Binder design review: nucleoside 2-deoxyribosyltransferase

The target is nucleoside 2-deoxyribosyltransferase.

Target sequence: MRAYIGIKFHPDDRNRHDIEQLSDLLTSCGFETICVRRDIEKWGVISLSPGELMRETFEIIRSCQLVVIELSEKGVGLGIESGYAFAHAIPVITIARDGSDISDTLRGISQAVYLYEKMADLREPFQHLEIREHS

Starting minibinder sequence: MSKEEREERAIMSIVRKARAISERLGLPPVSDEAFAAGIRRIVKEHGIDEVDELPDGEFGALAFAVVEELS

Predicted starting complex, target first:
Amino acid sequence: MRAYIGIKFHPDDRNRHDIEQLSDLLTSCGFETICVRRDIEKWGVISLSPGELMRETFEIIRSCQLVVIELSEKGVGLGIESGYAFAHAIPVITIARDGSDISDTLRGISQAVYLYEKMADLREPFQHLEIREHS
Amino acid sequence: MSKEEREERAIMSIVRKARAISERLGLPPVSDEAFAAGIRRIVKEHGIDEVDELPDGEFGALAFAVVEELS
Repeated sequence: MRAYIGIKFHPDDRNRHDIEQLSDLLTSCGFETICVRRDIEKWGVISLSPGELMRETFEIIRSCQLVVIELSEKGVGLGIESGYAFAHAIPVITIARDGSDISDTLRGISQAVYLYEKMADLREPFQHLEIREHS
Repeated sequence: MSKEEREERAIMSIVRKARAISERLGLPPVSDEAFAAGIRRIVKEHGIDEVDELPDGEFGALAFAVVEELS
């Protein structure tokens, strides 16, 4: 079961540790993970035009059974990814650090919203997650 | 039909989807002009040169993105 990781892009990769922690956690729960910054851009080694990157992102999302949106930091790209998943009936789970501002829009399309203080807090909810499959 | 006319039709199609999303979620009303301006900004920032050629599912993604940004 493949999970797409959507997280705020930082050109200096200052959130790389967070991406790696989330990926390791989801892997420990039985998911195969894919993240554009890690897997397509190779941490900046590969550069695509914005249009090419968007098309690759959409192809990847269509191949996933779950989209996990990390919303501790908002970004327009996260809205595009979430909206695409929702339009294609792919379940969206929103996660964020406790105290984060979670928009009514993201709450409205997410199957669940998980708040956390430490990444390990997410293990139990993801271990018990039932993915709703509808076409 | 000119490229500008095709683009305007595409933008307004996305605006209609954005309005439908906003209404379904019970969000405060946003003008068509504000949605259109937001969509054009998103399109420019993401390097989308041919918005009128996007598949319908990508219109939905842009519609959701502008609703999220303006909400």

Every structure and every effect on binding described here is a computed prediction, not a measurement.

Candidate 1. The starting design, which is the first reference, receives Leu27Arg and Glu58Met. The binder's loop residue Leu27 grazes target Asp104 and Thr105, while Glu58, in helix 3, rests against target Phe58 and Tyr84. The predicted interaction loses strength against the reference. The variant cannot be placed reliably on the target, so its contacts are unknown, and neither swap can be blamed alone.

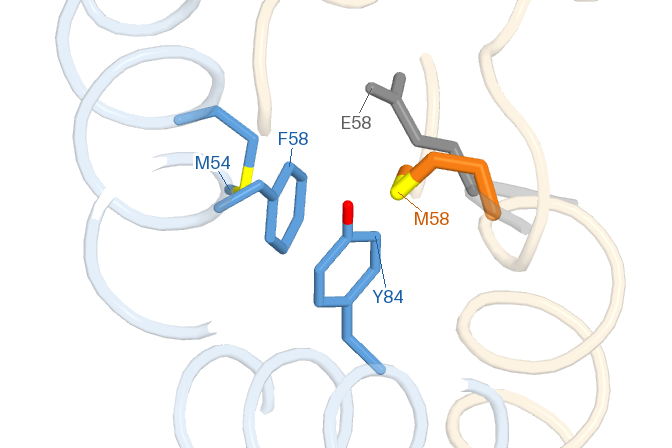
Glu58Met beside target Met54, Phe58 and Tyr84, with the old side chain in gray, the new one in orange and target residues in blue. Throughout, dashed lines are the polar contacts of just the one model drawn; the discussion ignores those that don't recur across predictions.

Candidate 2. Phe64Ala changes a helix 3 residue whose ring lies against target Gly79, Ser82, Gly83, Thr105, Leu106 and Ile109. The computed effect is a decrease in binding, and no dependable bound structure emerges. The target's glycines probably leave a hollow between its helices that a ring can fill and a methyl group cannot.

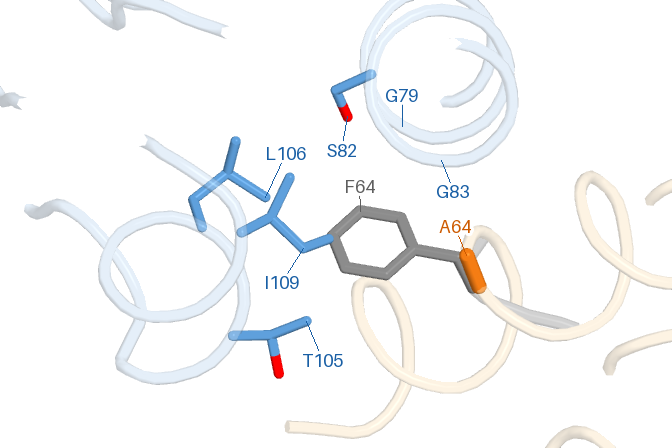
Phe64Ala among target Gly79, Ser82, Gly83, Thr105, Leu106 and Ile109.

Candidate 3. Glu68Tyr replaces a helix 3 glutamate that hydrogen-bonds to target Ser103 and Thr105 and leans on Thr105 and Leu106. Relative to the reference, the modelled interaction is neither clearly stronger nor weaker, and the swap is not kept. Tyrosine contacts target Gly79, Ser103, Thr105 and Leu106 without the hydrogen bonds, and target Val76 now meets binder Glu69 instead of binder His46. The added packing may roughly repay the lost bonds.

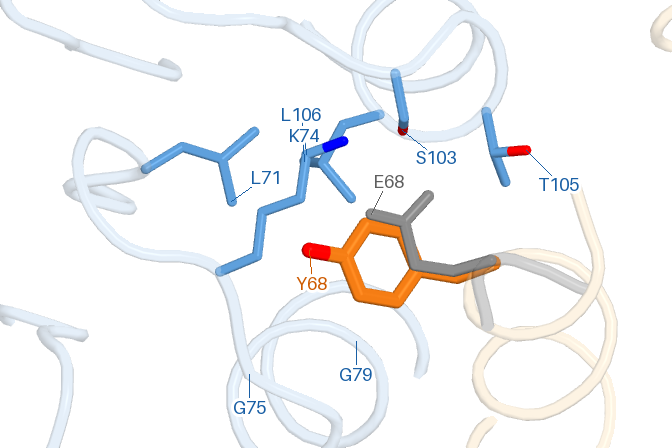
Glu68Tyr with nearby target residues, including Gly79, Ser103, Thr105 and Leu106.

Candidate 4. Arg24Leu comes with Gly47Ile. Binder Arg24, in helix 1, lies against target Phe86, and the loop residue Gly47 just reaches target Pro50 and Gly51. This variant's interaction is predicted to lose strength against the reference. Its position on the target is uncertain. The loop may need glycine's flexibility, or arginine may suit target Phe86 better than leucine does, but the pair does not separate these possibilities.

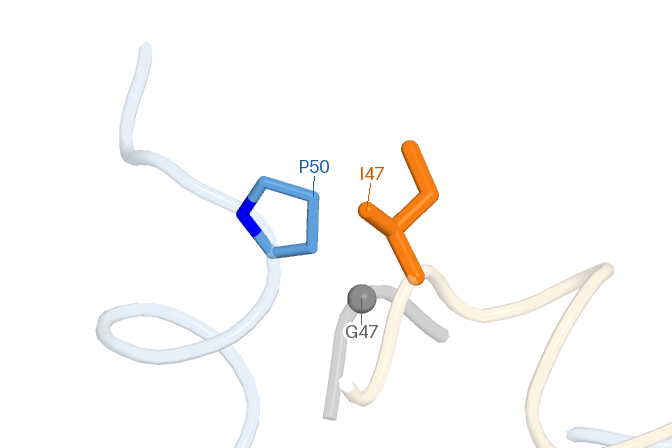
Gly47Ile next to target Pro50.

Candidate 5. Phe64Glu puts a carboxylate in place of the ring that sits between target Gly79 and Gly83 on one side and Leu106 and Ile109 on the other. The predicted change in binding is a large decrease. The complex is too uncertain to read contacts from, but burying a charge in this mostly nonpolar hollow is likely to be costly.

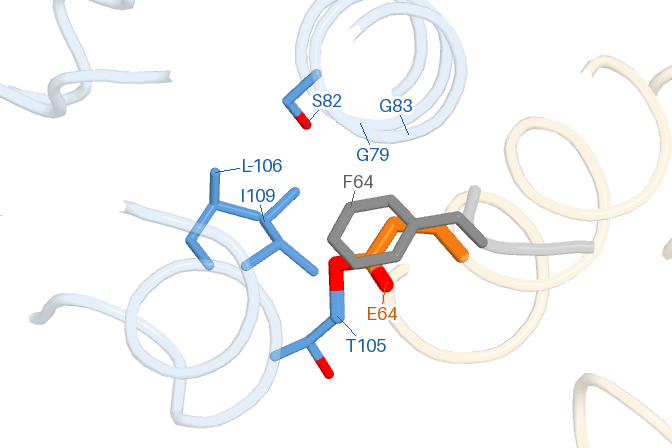
Phe64Glu with target Gly79, Ser82, Gly83, Thr105, Leu106 and Ile109.

Candidate 6. Leu27Gln is paired with Ala61Met. Binder Leu27 brushes target Asp104 and Thr105 from its loop, and Ala61, in helix 3, sits against target Ile80 and Tyr84. Relative to the reference, the pair makes the computed interaction weaker, with no trustworthy placement of the binder. Methionine may be too long for the space alanine occupies, although the loop swap could also contribute.

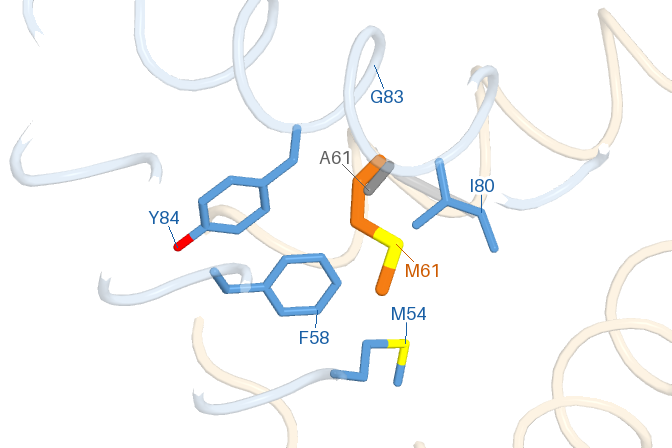
Ala61Met amid target Met54, Phe58, Ile80, Gly83 and Tyr84.

Candidate 7. Glu69Tyr alters a helix 3 residue that has only glancing contact with target Val76. The variant's modelled interaction loses strength against the reference. Its bound arrangement is unresolved, and the marginal original contact does not explain the loss.

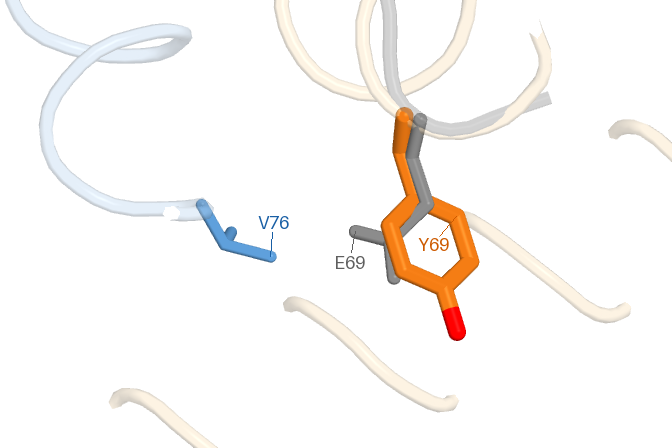
Glu69Tyr beside target Val76.

Candidate 8. Ala61Gln changes only the alanine that faces target Ile80 and Tyr84. The expected effect on binding is a decrease, and the new contacts cannot be assigned. Together with the methionine-containing variant, this suggests that the binder's helix 3 comes too close to the target here to admit a long side chain.

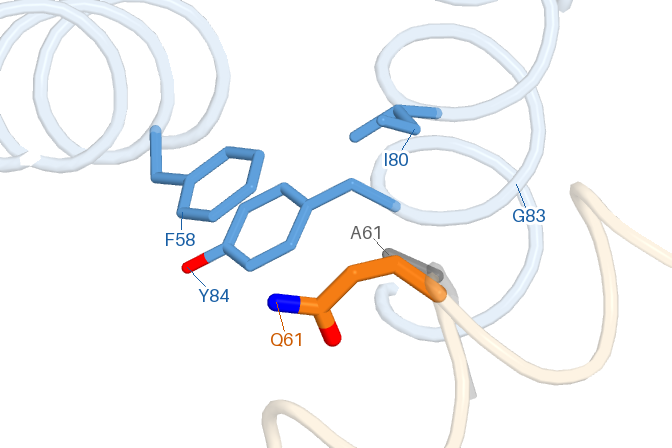
Ala61Gln near target Phe58, Ile80, Gly83 and Tyr84.

Candidate 9. Phe64Gln substitutes a neutral amide for the ring that covers target Gly79 and Gly83 and reaches Leu106 and Ile109. Relative to the reference, it makes the predicted interaction far weaker. No reliable complex results. Since glutamine is uncharged, charge alone cannot account for the losses at this position; losing the ring and burying polar atoms probably both matter.

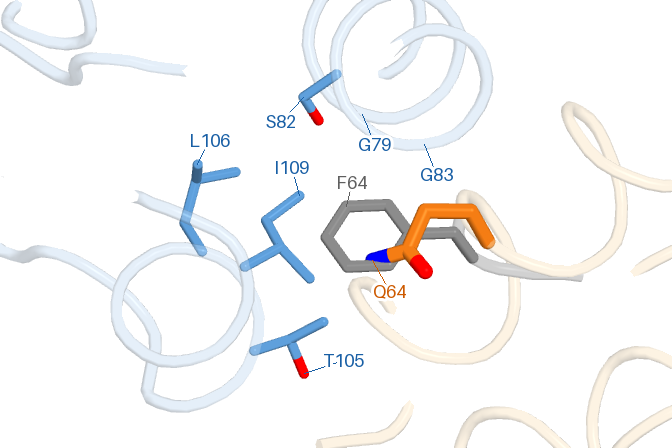
Phe64Gln among target Gly79, Ser82, Gly83, Thr105, Leu106 and Ile109.

Candidate 10. His46Phe exchanges one ring for another in helix 2, where histidine contacts target Val76 and Ile80. The predicted interaction gains strength, and this variant becomes the reference. Phenylalanine keeps those contacts, adds target Gly77 and forms a backbone-to-backbone hydrogen bond with target Gly51. A larger, wholly nonpolar ring plausibly suits this hydrophobic patch better, while the backbone bond may reflect a small shift in how the binder sits.

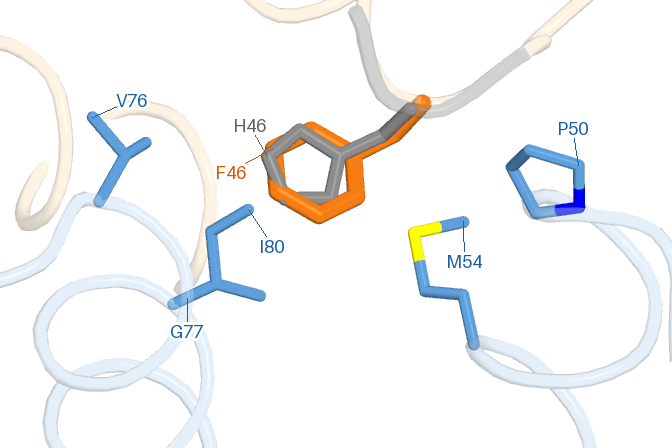
His46Phe with target Pro50, Met54, Val76, Gly77 and Ile80.

Candidate 11. Phe64Glu is now made in the reference carrying Phe46, where the Phe64 ring still occupies the hollow by target Gly79, Gly83 and Leu106. The computed change in binding is a large decrease, and the binder has no well-defined position. Phe46 apparently cannot make up for a charge in place of this ring.

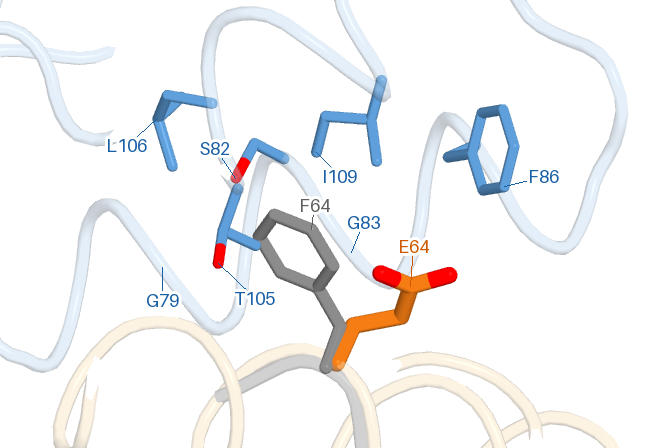
Phe64Glu with surrounding target residues, including Gly79, Gly83, Phe86 and Leu106.

Candidate 12. Phe64Gln is made in the same reference, replacing the ring that spans target Ser82, Thr105 and their neighbours. Relative to that reference, the modelled interaction is far weaker. Its geometry is uncertain, but the result agrees with candidate 9: a flexible polar chain seems a poor substitute for a flat nonpolar surface.

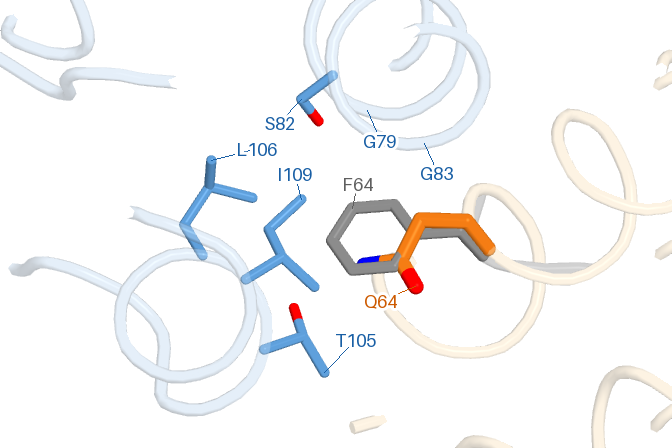
Phe64Gln beside target Gly79, Ser82, Gly83, Thr105, Leu106 and Ile109.

Candidate 13. Phe64Val puts a branched nonpolar side chain where the ring meets target Gly79, Gly83, Leu106 and Ile109. The predicted interaction loses a great deal of strength against the reference, and no credible placement is found. Nonpolar character alone therefore seems insufficient. Valine probably lacks the reach to fill the hollow, and its branching next to the backbone is also unfavourable in a helix.

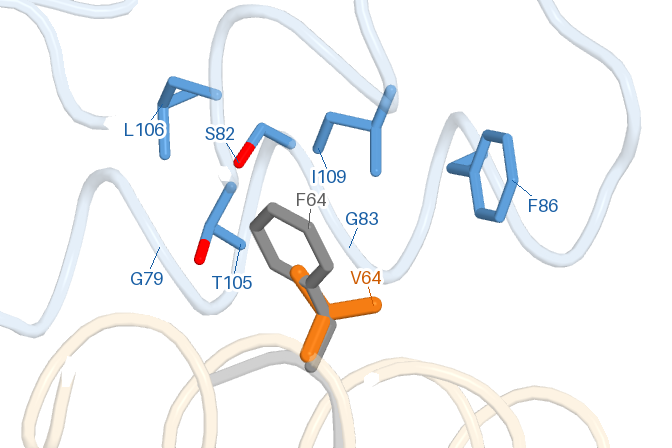
Phe64Val with nearby target residues, including Gly79, Gly83, Phe86, Leu106 and Ile109.

Candidate 14. Gly60Ala adds a methyl group in helix 3, where glycine skims target Gly83 and Ala87. The predicted effect is an increase in binding, and Ala60 joins Phe46 in the reference. Alanine makes only light contact with target Ala87, so the contacts do not explain the gain. It may instead steady the helix that carries binder Phe64, since alanine favours helices much more than glycine does.

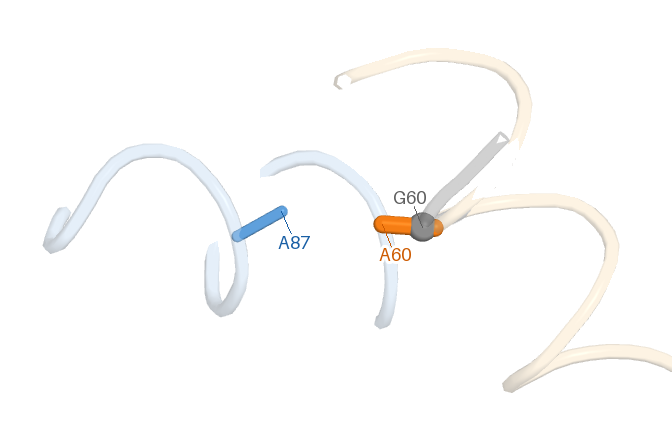
Gly60Ala next to target Ala87.

Candidate 15. Leu25His changes a helix 1 leucine that rests on target Thr105 and Gly108. Relative to the reference, the swap makes the computed interaction far weaker. The variant's own contacts cannot be established. Leucine probably fits closely over the surface left open by the target's glycine, which a rigid, more polar imidazole would match poorly.

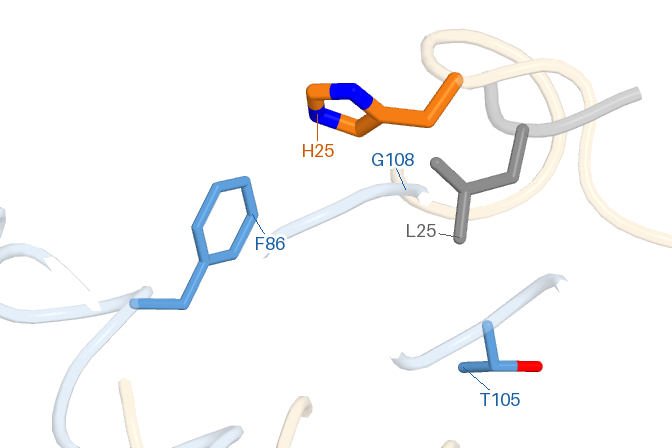
Leu25His, overlaid on the reference's pose, with target Phe86, Thr105 and Gly108.

Candidate 16. Gly57Asp and Glu58Tyr change adjacent residues in helix 3. Gly57 is at the edge of contact with target Tyr84, Ala87 and His88, and Glu58 lies against target Phe58 and Tyr84. The predicted interaction gains a great deal of strength, and both swaps enter the reference. Asp57 sits against target Tyr84 and His88 and hydrogen-bonds to both, while Tyr58 covers target Met54 and Phe58. The pair plausibly puts a carboxylate beside hydrogen-bond donors and a ring beside nonpolar side chains, but each swap's share of the gain is unknown.

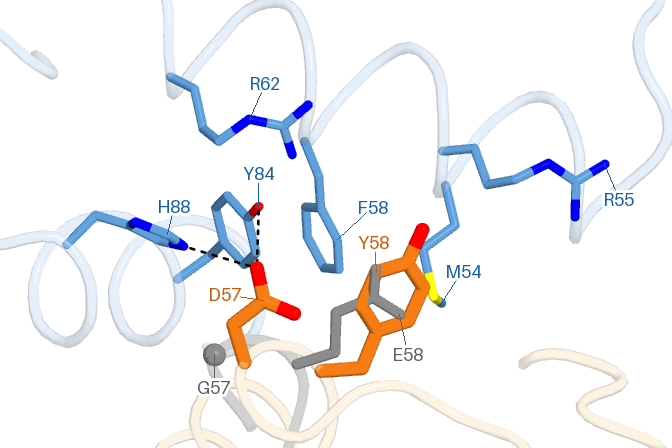
Gly57Asp and Glu58Tyr with target Met54, Arg55, Phe58, Arg62, Tyr84 and His88.

Candidate 17. Tyr58Asp replaces the binder ring that lies on target Met54 and Phe58. The expected change in binding is a large decrease, with no dependable model of the complex. Aspartate probably cannot cover this patch as tyrosine, or even the longer glutamate, can, and it may repel binder Asp57. Because glutamate is not restored, this does not show which swap produced the previous gain.

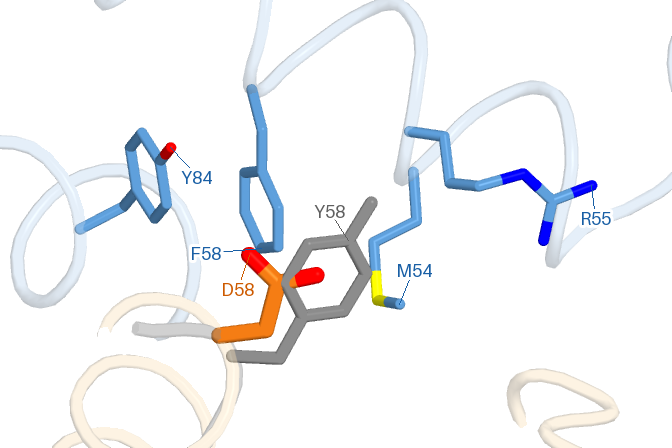
Tyr58Asp near target Met54, Arg55, Phe58 and Tyr84.

Candidate 18. Glu69Leu places a nonpolar side chain at the helix 3 position that grazes target Val76. Relative to the reference, the predicted interaction is about as strong, and the swap is not kept. Leucine likewise only brushes target Val76, although binder Leu62 gains contact with target Ile80. Position 69 seems too peripheral for a nonpolar side chain to add much.

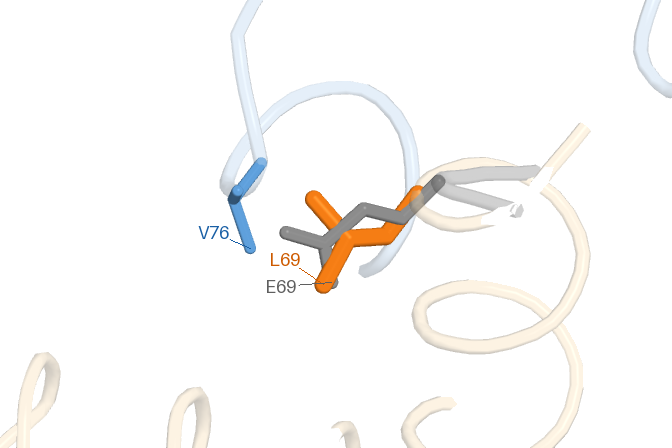
Glu69Leu beside target Val76.

The best design overall is candidate 16, which carries His46Phe, Gly57Asp, Glu58Tyr and Gly60Ala. It is predicted to bind far better than the starting design, and its interface is modelled with confidence.

Final sequence: MSKEEREERAIMSIVRKARAISERLGLPPVSDEAFAAGIRRIVKEFGIDEVDELPDDYFAALAFAVVEELS

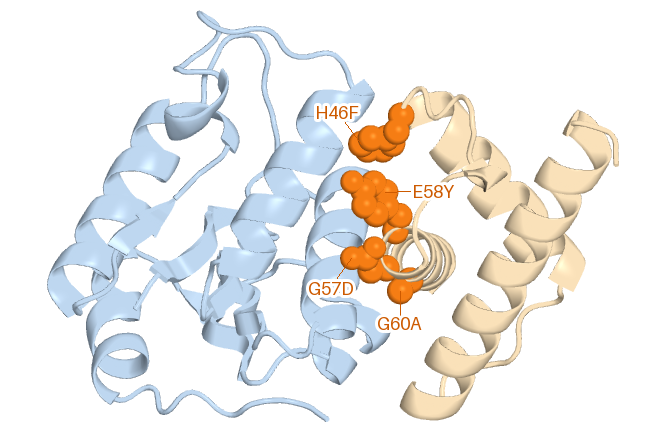
The whole final complex, with the target in pale blue, the binder in pale orange and the side chains that differ from the start as orange spheres.

The predictions favour a binder whose helix 3 sets Phe64 into the hollow formed by target Gly79, Ser82, Gly83, Thr105, Leu106 and Ile109. Around it they favour nonpolar or aromatic side chains: Leu25 on target Thr105, Gly108 and Ile109, and Phe46 on target Val76, Gly77 and Ile80. Asp57 and Tyr58 are favoured as a pair, offering a hydrogen-bond acceptor to target Tyr84 and His88 and a ring to target Met54 and Phe58. Alanine suits position 61, probably for its small size, and position 60, possibly for helix stability. Position 68 accepts glutamate or tyrosine about equally, as position 69 does glutamate or leucine.

The predictions argue against small or polar replacements for Phe64, histidine at 25, aspartate at 58, a long side chain such as glutamine at 61, and tyrosine at 69. The swaps at binder positions 24, 27 and 47 appear only in pairs with weaker predicted binding, so their individual effects remain open.